# Fitting an antibody to a DUF2171 domain surface

This site on a DUF2171 domain-containing protein from Gammaproteobacteria poses a mixed chemical problem. Aromatic side chains, charged groups, a glycine-rich turn and exposed backbone lie close together, and an antibody Fv has to cover the greasy parts while satisfying the polar ones. All structures and outcomes here come from computation, and no affinity has been measured.

Target: MNYIDGQTAMVGDEVLIDGRHKGIVVACIDSGQYTAQYPQSEWAYLVEGTLIDTDFGGLIHYKNSANESIALVKRGVNL

Starting Fv: VH: EVTLKESGPALVKPTQTLTLTCTFSGFLDPDIIEQYGWIRQPPGKALEWLANILEDDFKRYNPSLKNRLTISKDTSKNQVVLTMTNMDPVDTATYYCARIFGSYIDVWGQGTMVTVSS VL: DIQMTQSPSSLSASVGDRVTITCLASEDISNKLAWYQQKPGKAPKLLIYAASSLQSGVPSRFSGSGSGTDYTLTISSLQPEDFATYYCQQGLRPNRTFGGGTKVEIK

This is the structural model for those sequences.
């Protein structure tokens, strides 16, 4: 998934969803980026998209087409 | 605005296969891969998750029941179907269809009671 | 799978009492916890998500707290309509699991 500004989503990114809700990218399924807390063995069954830990829905699986709804606020340090 | 309604038999004999249908309606968020699922509750007992299905037919099953369960989706009819083989009286329960939003279940169907008896 | 242990399994209380229900996860679930209320003969409904956030339309006498493995649902002043069974559910893993439930009865 690419953000509205064209940057590629990465694990650890702080994002703003629909201009108002905070989220942290916790897995990038398309690029095979996972963490110990969100491991590939558990989450790769989703095949594509981005898993975001949100303040309103918990772990939400976003489509790659959701790029207009999600803005990068801050790159995270490696998780 | 999302609504869910379960349908299927109220009575099943032991060893038979149960087929339950969930019909959903309402607005879907186009940006989120939505999940639907099935949860059961034996009379007087706790809730037990059975299976989930994603918008694009990806599936997840309760490991203890995996060999007995099949979940499928018919997008042309707005339906999610659960099949459970080799029914036993211990499977007597109310079966709920659910919409899963992120980590949580935000919409439940009214449930359908299934009795497994000779 | 993550095991969820609720306590107590049942309790009796009077209208106006403060009621506390606990939920223990077998591992850290990072506040990915929901509370559901189920009245007799009805489907469950979502009360609390993200451990402490109230779902729209839920009375402010309900609150959730906790972190890590330990979570609590509190009813600050029990009302007659609050007798029900309450369930916690973890949403950290795709294999979602529920607590065993807590039945709240009016004395």
């Amino acid at each position: 998934m690419n953000y509205i500004d064209g940057q590629t989503a990465m694990v650890g990114d702080e994002v703003l969803i629909d201009g108002r809700h905070k989220g942290i990218v916790v897995a990038c399924i398309d690029s095979g980026q996972y963490t110990a807390q969100y491991p590939q063995s558990e989450w790769a069954y989703l095949v594509e998209g981005t898993l975001i830990d949100t303040d309103f829905g918990g772990l939400i699986h976003y489509k790659n087409s959701a790029n207009e709804s999600i803005a990068l606020v801050k790159r995270g340090v490696n998780l | 605005e999302v609504t869910l309604k379960e349908s299927g038999p109220a009575l099943v004999k032991p060893t038979q296969t149960l087929t339950l249908t969930c019909t959903f309606s309402g607005f879907l968020d186009p940006d989120i891969i939505e999940q639907y699922g099935w949860i059961r509750q034996p009379p007087g007992k706790a809730l037990e998750w059975l299976a989930n299905i994603l918008e694009d037919d990806f599936k997840r099953y309760n490991p203890s029941l995996k060999n007995r369960l099949t979940i499928s989706k018919d997008t042309s009819k707005n339906q999610v179907v659960l099949t459970m083989t080799n029914m036993d009286p211990v499977d007597t329960a109310t079966y709920y269809c659910a919409r899963i939003f992120g980590s949580y279940i935000d919409v439940w169907g009214q449930g359908t009671m299934v009795t497994v008896s000779s | 799978d993550i095991q969820m242990t609720q306590s107590p399994s049942s309790l009796s209380a009077s209208v106006g009492d403060r009621v506390t229900i606990t939920c223990l996860a077998s591992e850290d679930i990072s506040n990915k916890l929901a509370w559901y209320q189920q009245k007799p003969g009805k489907a469950p409904k979502l009360l609390i998500y993200a451990a402490s956030s109230l779902q729209s339309g839920v009375p402010s006498r309900f609150s959730g707290s906790g972190s890590g493995t330990d979570y609590t649902l509190t009813i600050s002043s029990l009302q007659p309509e609050d007798f029900a069974t309450y369930y916690c559910q973890q949403g950290l893993r795709p294999n979602r699991t529920f607590g065993g439930g807590t039945k709240v009865e009016i004395k």

Numbering is sequential along each chain. Antibody residues are marked heavy or light, and all others belong to the target. Each step modifies the parent, the best design so far.

## 1. Heavy Phe101 to Tyr

In CDR-H3, heavy Phe101 rests against Phe56, Gly57 and Ile60. Adding a hydroxyl leaves predicted binding about the same, and the parent stays. The tyrosine loses Gly57 but keeps Phe56 and Ile60, so the shared ring probably does the work.

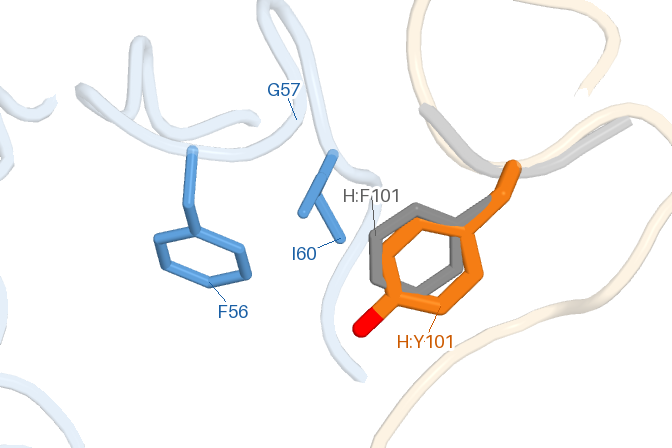
Heavy Phe101 to Tyr, with the old side chain gray, the new one orange, and target Phe56, Gly57 and Ile60 blue. Here and below, any dashes link polar atoms that lie close in one sampled model; the description keeps to bonds found in a majority of the models.

## 2. Light Lys32 to Ile and light Leu92 to Trp

Light Lys32 in CDR-L1 forms a salt bridge with Asp53 and lies along Gly58 and Leu59, while light Leu92 in CDR-L3 touches Tyr38. The pair is predicted to weaken binding greatly and is dropped. No reliable binding pose emerges. A lost charge pair or an oversized indole could be responsible, but the two cannot be separated.

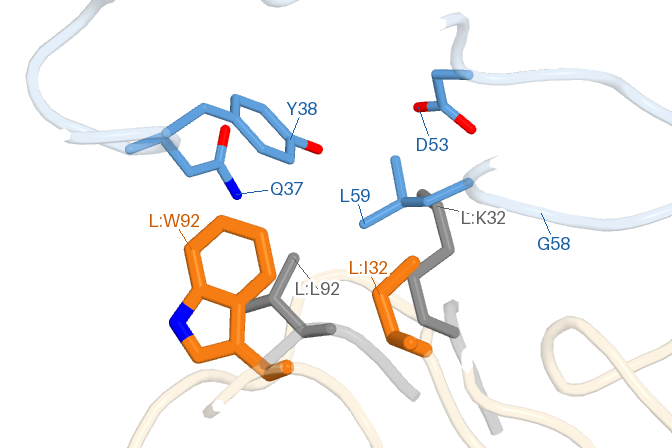
Light Lys32 to Ile and light Leu92 to Trp, overlaid on the parent's pose near Tyr38, Asp53 and Leu59.

## 3. Heavy Glu55 to Gly

Heavy Glu55 in CDR-H2 pairs with Lys63. The variant comes out about level in the prediction, so the parent stands. Glycine makes no lasting contact, while heavy Phe58 gains Tyr45 and Leu46. Either that packing compensates or the salt bridge is worth little.

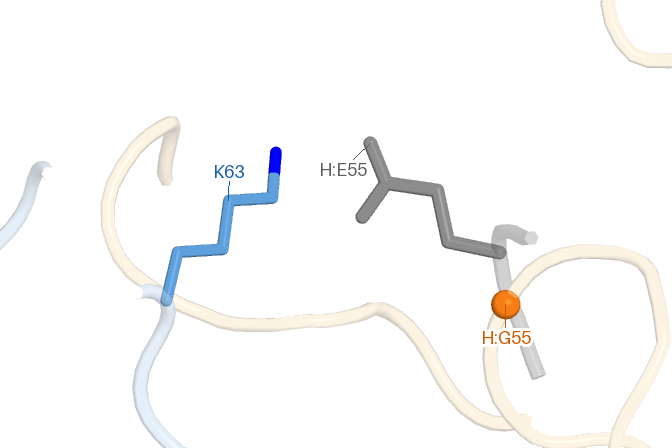
Heavy Glu55 to Gly beside Lys63.

## 4. Heavy Asp31 to Gln and heavy Phe58 to Gln

In CDR-H1, heavy Asp31 hydrogen-bonds to Ser69 and the Lys63 backbone and touches Ala66, but sits near the similarly charged Asp18. Heavy Phe58 in CDR-H2 leans on Val47. Predicted binding is much stronger, and this becomes the parent.

Heavy Gln31 keeps the aspartate's contacts without its close approach of like charges, and heavy Gln58 reaches Tyr45 as well as Val47. Removing an awkwardly placed carboxylate may help, as may the new packing, but neither replacement can be credited alone.

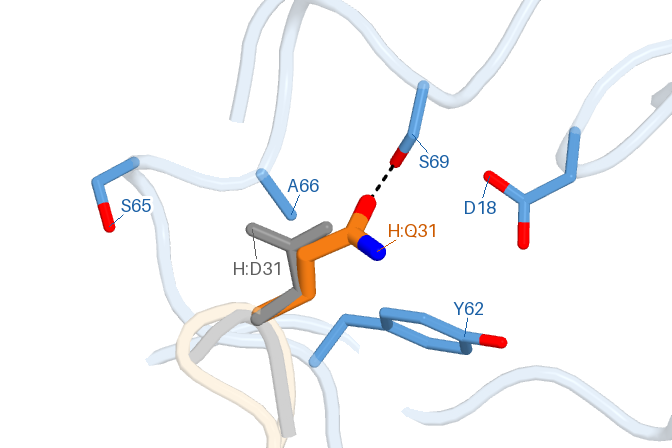
Heavy Asp31 to Gln among Asp18, Ala66 and Ser69.

## 5. Heavy Tyr104 to Leu

Heavy Tyr104 in CDR-H3 covers Gly57 and Gly58. Leucine comes out far behind in the prediction and is discarded. It only grazes Gly57, and heavy Phe101 loses Phe56 and Gly57. Glycines expose flat backbone, which a ring probably covers better than a branched side chain.

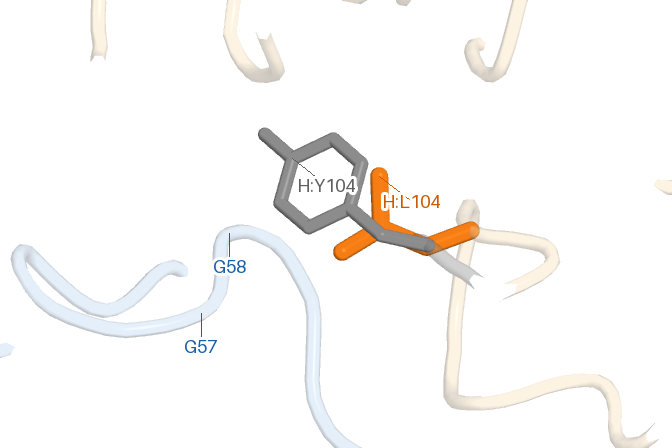
Heavy Tyr104 to Leu at Gly57 and Gly58.

## 6. Heavy Arg60 to Phe

From CDR-H2, heavy Arg60 makes a salt bridge to Glu42 and lies against Tyr45. Predicted binding is far weaker with phenylalanine, so arginine stays. The variant cannot be placed with confidence, though losing the partner for Glu42 is a plausible cause.

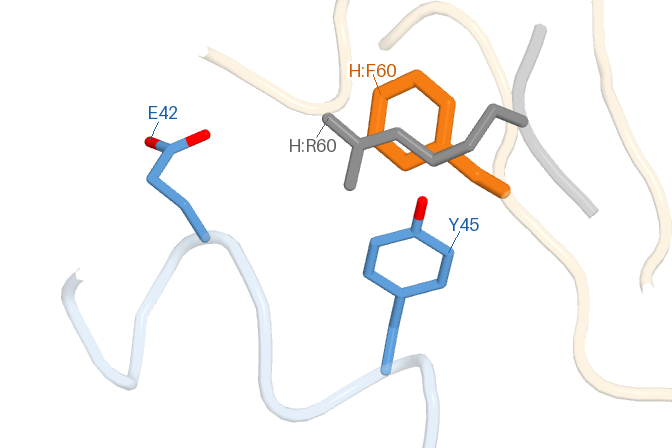
Heavy Arg60 to Phe near Glu42 and Tyr45.

## 7. Heavy Ile33 to Asp

Heavy Ile33 in CDR-H1 pairs backbone to backbone with His61 and touches both His61 and Lys63. The replacement is predicted to strengthen binding and is carried forward. Aspartate preserves those contacts and adds a hydrogen bond to His61, while light Arg93 now meets Glu42. A small acceptor seems better suited than hydrocarbon to a spot beside histidine and lysine.

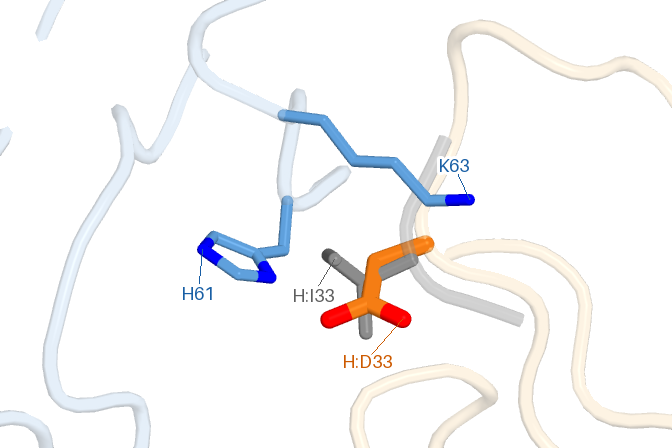
Heavy Ile33 to Asp beside His61 and Lys63.

## 8. Heavy Ile32 to Ser and heavy Arg60 to Trp

Heavy Ile32 in CDR-H1 nestles against Ile60 and Tyr62. Heavy Arg60 holds the side chain and backbone of Glu42 and touches Tyr45. This variant falls far behind in the prediction and is set aside. It has no dependable pose. Hydrophobic packing and a salt bridge are presumably both sacrificed, with the share of each unknown.

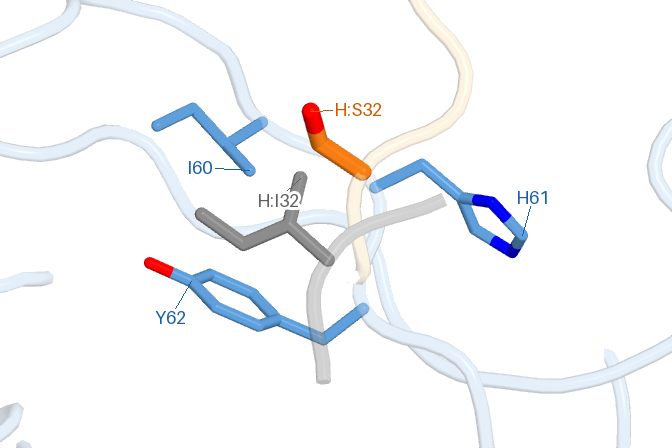
Heavy Ile32 to Ser near Ile60, His61 and Tyr62.

## 9. Heavy Arg60 to Tyr

The parent's heavy Arg60 still engages Glu42 and Tyr45. Tyrosine is predicted to weaken binding and is not kept. It retains Tyr45 but loses the salt bridge and backbone hydrogen bond to Glu42. Together with step 6, this suggests that a ring cannot replace arginine's polar interactions.

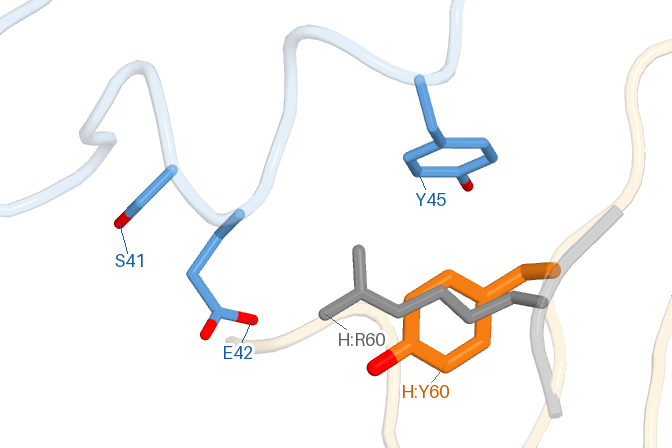
Heavy Arg60 to Tyr with Ser41, Glu42 and Tyr45.

## 10. Heavy Asp56 to Gly

Heavy Asp56 in CDR-H2 puts its negative charge near Glu48. Glycine comes out ahead in the prediction and joins the parent. It has no steady contact of its own, but heavy Gln58 trades Val47 for a hydrogen bond to the Leu46 backbone. The gain probably reflects less repulsion, perhaps helped by a more pliable loop.

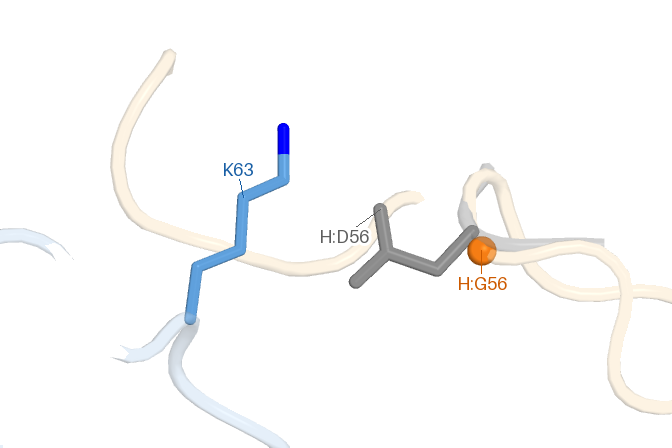
Heavy Asp56 to Gly, shown with Lys63.

## 11. Heavy Gln31 to Glu

In the current parent, heavy Gln31 hydrogen-bonds to Asn67, Ser69 and the Lys63 backbone. Predicted binding is stronger with glutamate, which is adopted.

It keeps the Lys63 and Ser69 bonds, touches Tyr62, Ala66 and Glu68, and hydrogen-bonds to the backbone of Asn67, Glu68 and Ser69. A run of backbone amides can cradle a carboxylate well. The starting aspartate had the same charge without those bonds, so glutamate's extra reach probably matters.

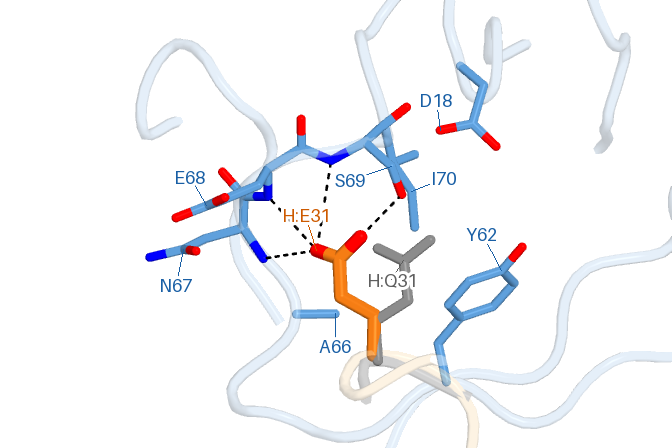
Heavy Gln31 to Glu near Tyr62 and the loop from Ala66 to Ser69.

## 12. Light Lys32 to Phe

Light Lys32 bridges to Asp53 and runs along Gly58 and Leu59. Phenylalanine comes out behind in the prediction, leaving the parent in place. The ring touches the same residues but cannot form the salt bridge, which suggests that the charge adds something packing does not.

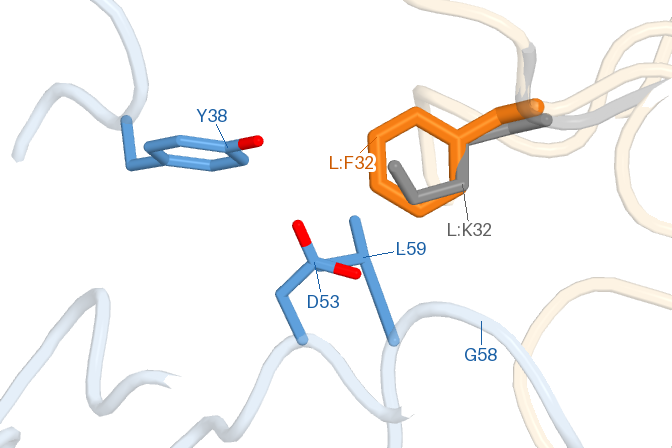
Light Lys32 to Phe among Tyr38, Asp53, Gly58 and Leu59.

## 13. Heavy Glu55 to Gly

Heavy Glu55, now next to a glycine, still pairs with Lys63. Predicted binding is again essentially unchanged, and glutamate remains. The salt bridge disappears while heavy Leu54 picks up Leu46 and His61. As in step 3, this charge pair appears dispensable.

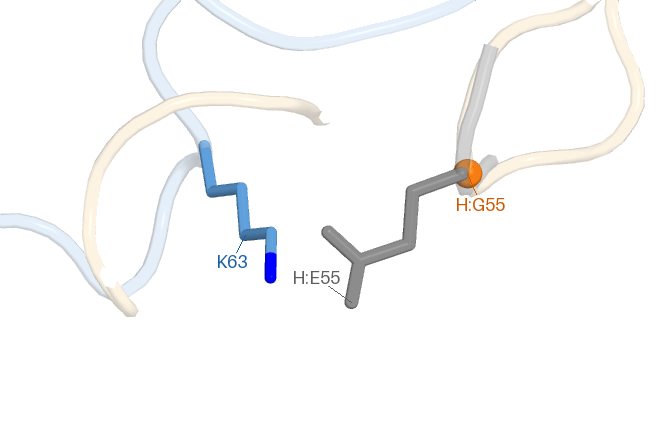
Heavy Glu55 to Gly next to Lys63.

## 14. Heavy Gly102 to Phe

Heavy Gly102 in CDR-H3 just brushes Gly57, Leu59 and Ile60. The replacement is predicted to weaken binding severely and is rejected. There is no trustworthy pose to inspect. Since neighbouring heavy Ser103 bonds to the target backbone in the parent, the loop probably lies too close to admit a ring.

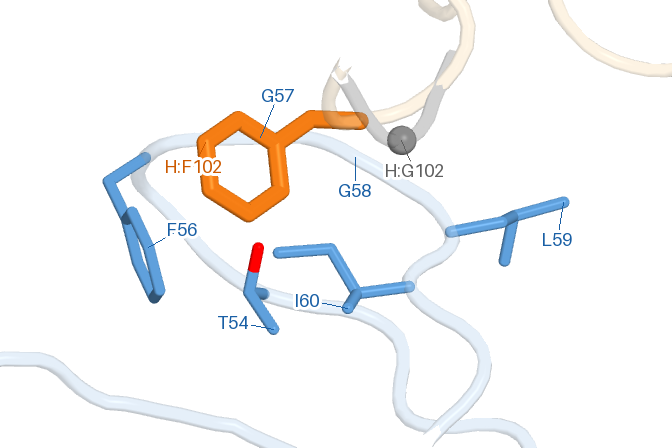
Heavy Gly102 to Phe, overlaid on the parent's pose near Gly57, Leu59 and Ile60.

## 15. Heavy Glu31 to Gln and light Pro94 to Gln

Heavy Glu31 grips the loop from Ala66 to Ser69, and light Pro94 in CDR-L3 sits against Glu42, Trp43 and Tyr45. Predicted binding is much weaker, and neither replacement is kept.

Heavy Gln31 retains only its backbone bond to Lys63. Light Gln94 keeps proline's contacts and adds hydrogen bonds to Glu42 and Tyr45, but heavy Arg60 loses Glu42. Step 11 implies that the heavy-chain reversal costs something, and disturbing the arginine may add to that.

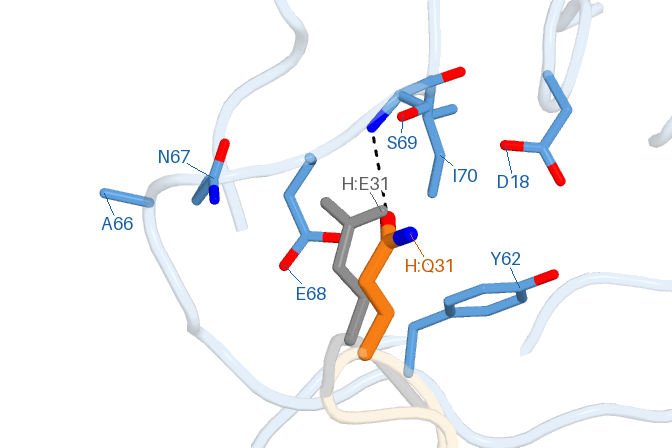
Heavy Glu31 to Gln beside Asn67, Glu68 and Ser69.

## 16. Light Arg93 to Ile

Light Arg93 in CDR-L3 now lies against Glu42 and forms a salt bridge with it. Isoleucine comes out far behind in the prediction, so the parent holds. No convincing pose is found, but Glu42 may need its light-chain arginine as well as its heavy-chain one.

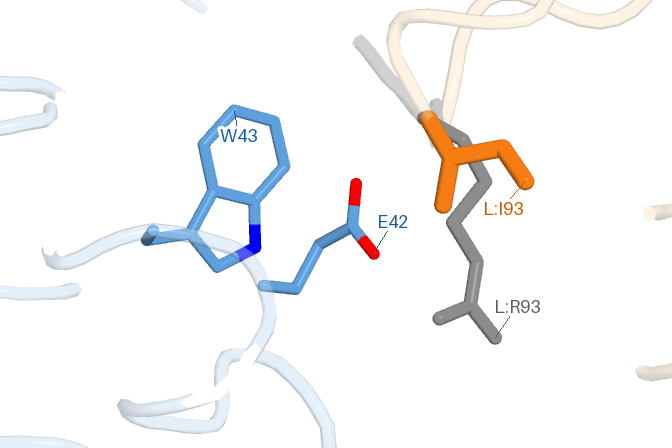
Light Arg93 to Ile near Glu42 and Trp43.

## 17. Light Ser30 to Asn and light Arg93 to Ile

Light Ser30 in CDR-L1 hydrogen-bonds to Gln37, and light Arg93 pairs with Glu42. Together the replacements are predicted to weaken binding greatly, and both are dropped. Asparagine leaves Gln37 and only skims Asp53, isoleucine finds no stable contact, and light Leu92 loses Tyr38. Isoleucine alone gave a large loss, so the asparagine's own effect is unclear.

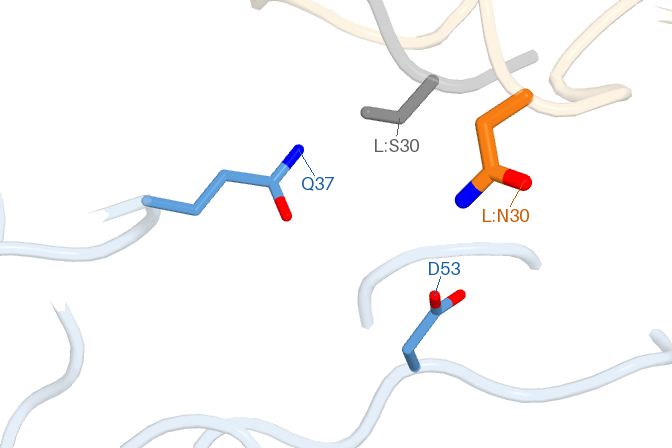
Light Ser30 to Asn with Gln37 and Asp53.

## What this target wants

The best design is the parent from step 11, with much stronger predicted binding than the start and a confidently modelled interface. Its net replacements are all in the heavy chain: Asp31 to Glu, Ile33 to Asp, Asp56 to Gly and Phe58 to Gln.

Final Fv: VH: EVTLKESGPALVKPTQTLTLTCTFSGFLDPEIDEQYGWIRQPPGKALEWLANILEGDQKRYNPSLKNRLTISKDTSKNQVVLTMTNMDPVDTATYYCARIFGSYIDVWGQGTMVTVSS VL: DIQMTQSPSSLSASVGDRVTITCLASEDISNKLAWYQQKPGKAPKLLIYAASSLQSGVPSRFSGSGSGTDYTLTISSLQPEDFATYYCQQGLRPNRTFGGGTKVEIK

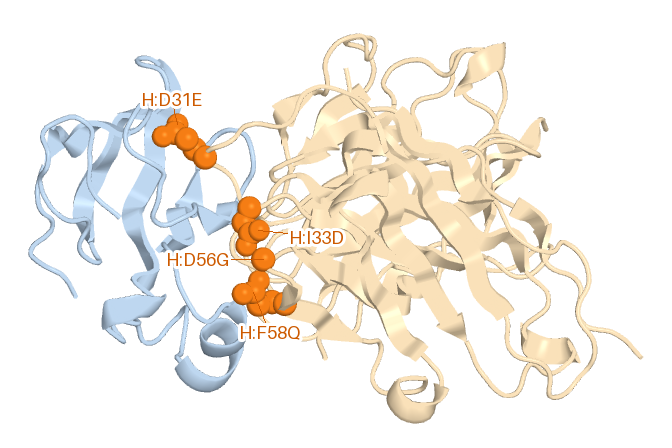
The final complex, with the target pale blue, the binder pale orange and side chains that differ from the start as orange spheres.

The predictions favor carefully placed charge. In CDR-H1, that means glutamate at heavy 31 to reach the backbone from Asn67 to Ser69, and aspartate at heavy 33 for His61. They favor arginines at heavy 60 and light 93 around Glu42, lysine at light 32 for Asp53, and glycine over an acid at heavy 56 near Glu48. The salt bridge from heavy 55 looks optional.

Around the target's glycine turn, they favor rings at heavy 101 and 104 with glycine at heavy 102. Heavy Ile32, heavy Gln58, light Leu92 and light Pro94 supply further packing, though none was varied alone. The changes to avoid are those that trade the basic side chains for hydrophobic ones, add bulk at heavy 102, or strip the ring from Gly57 and Gly58.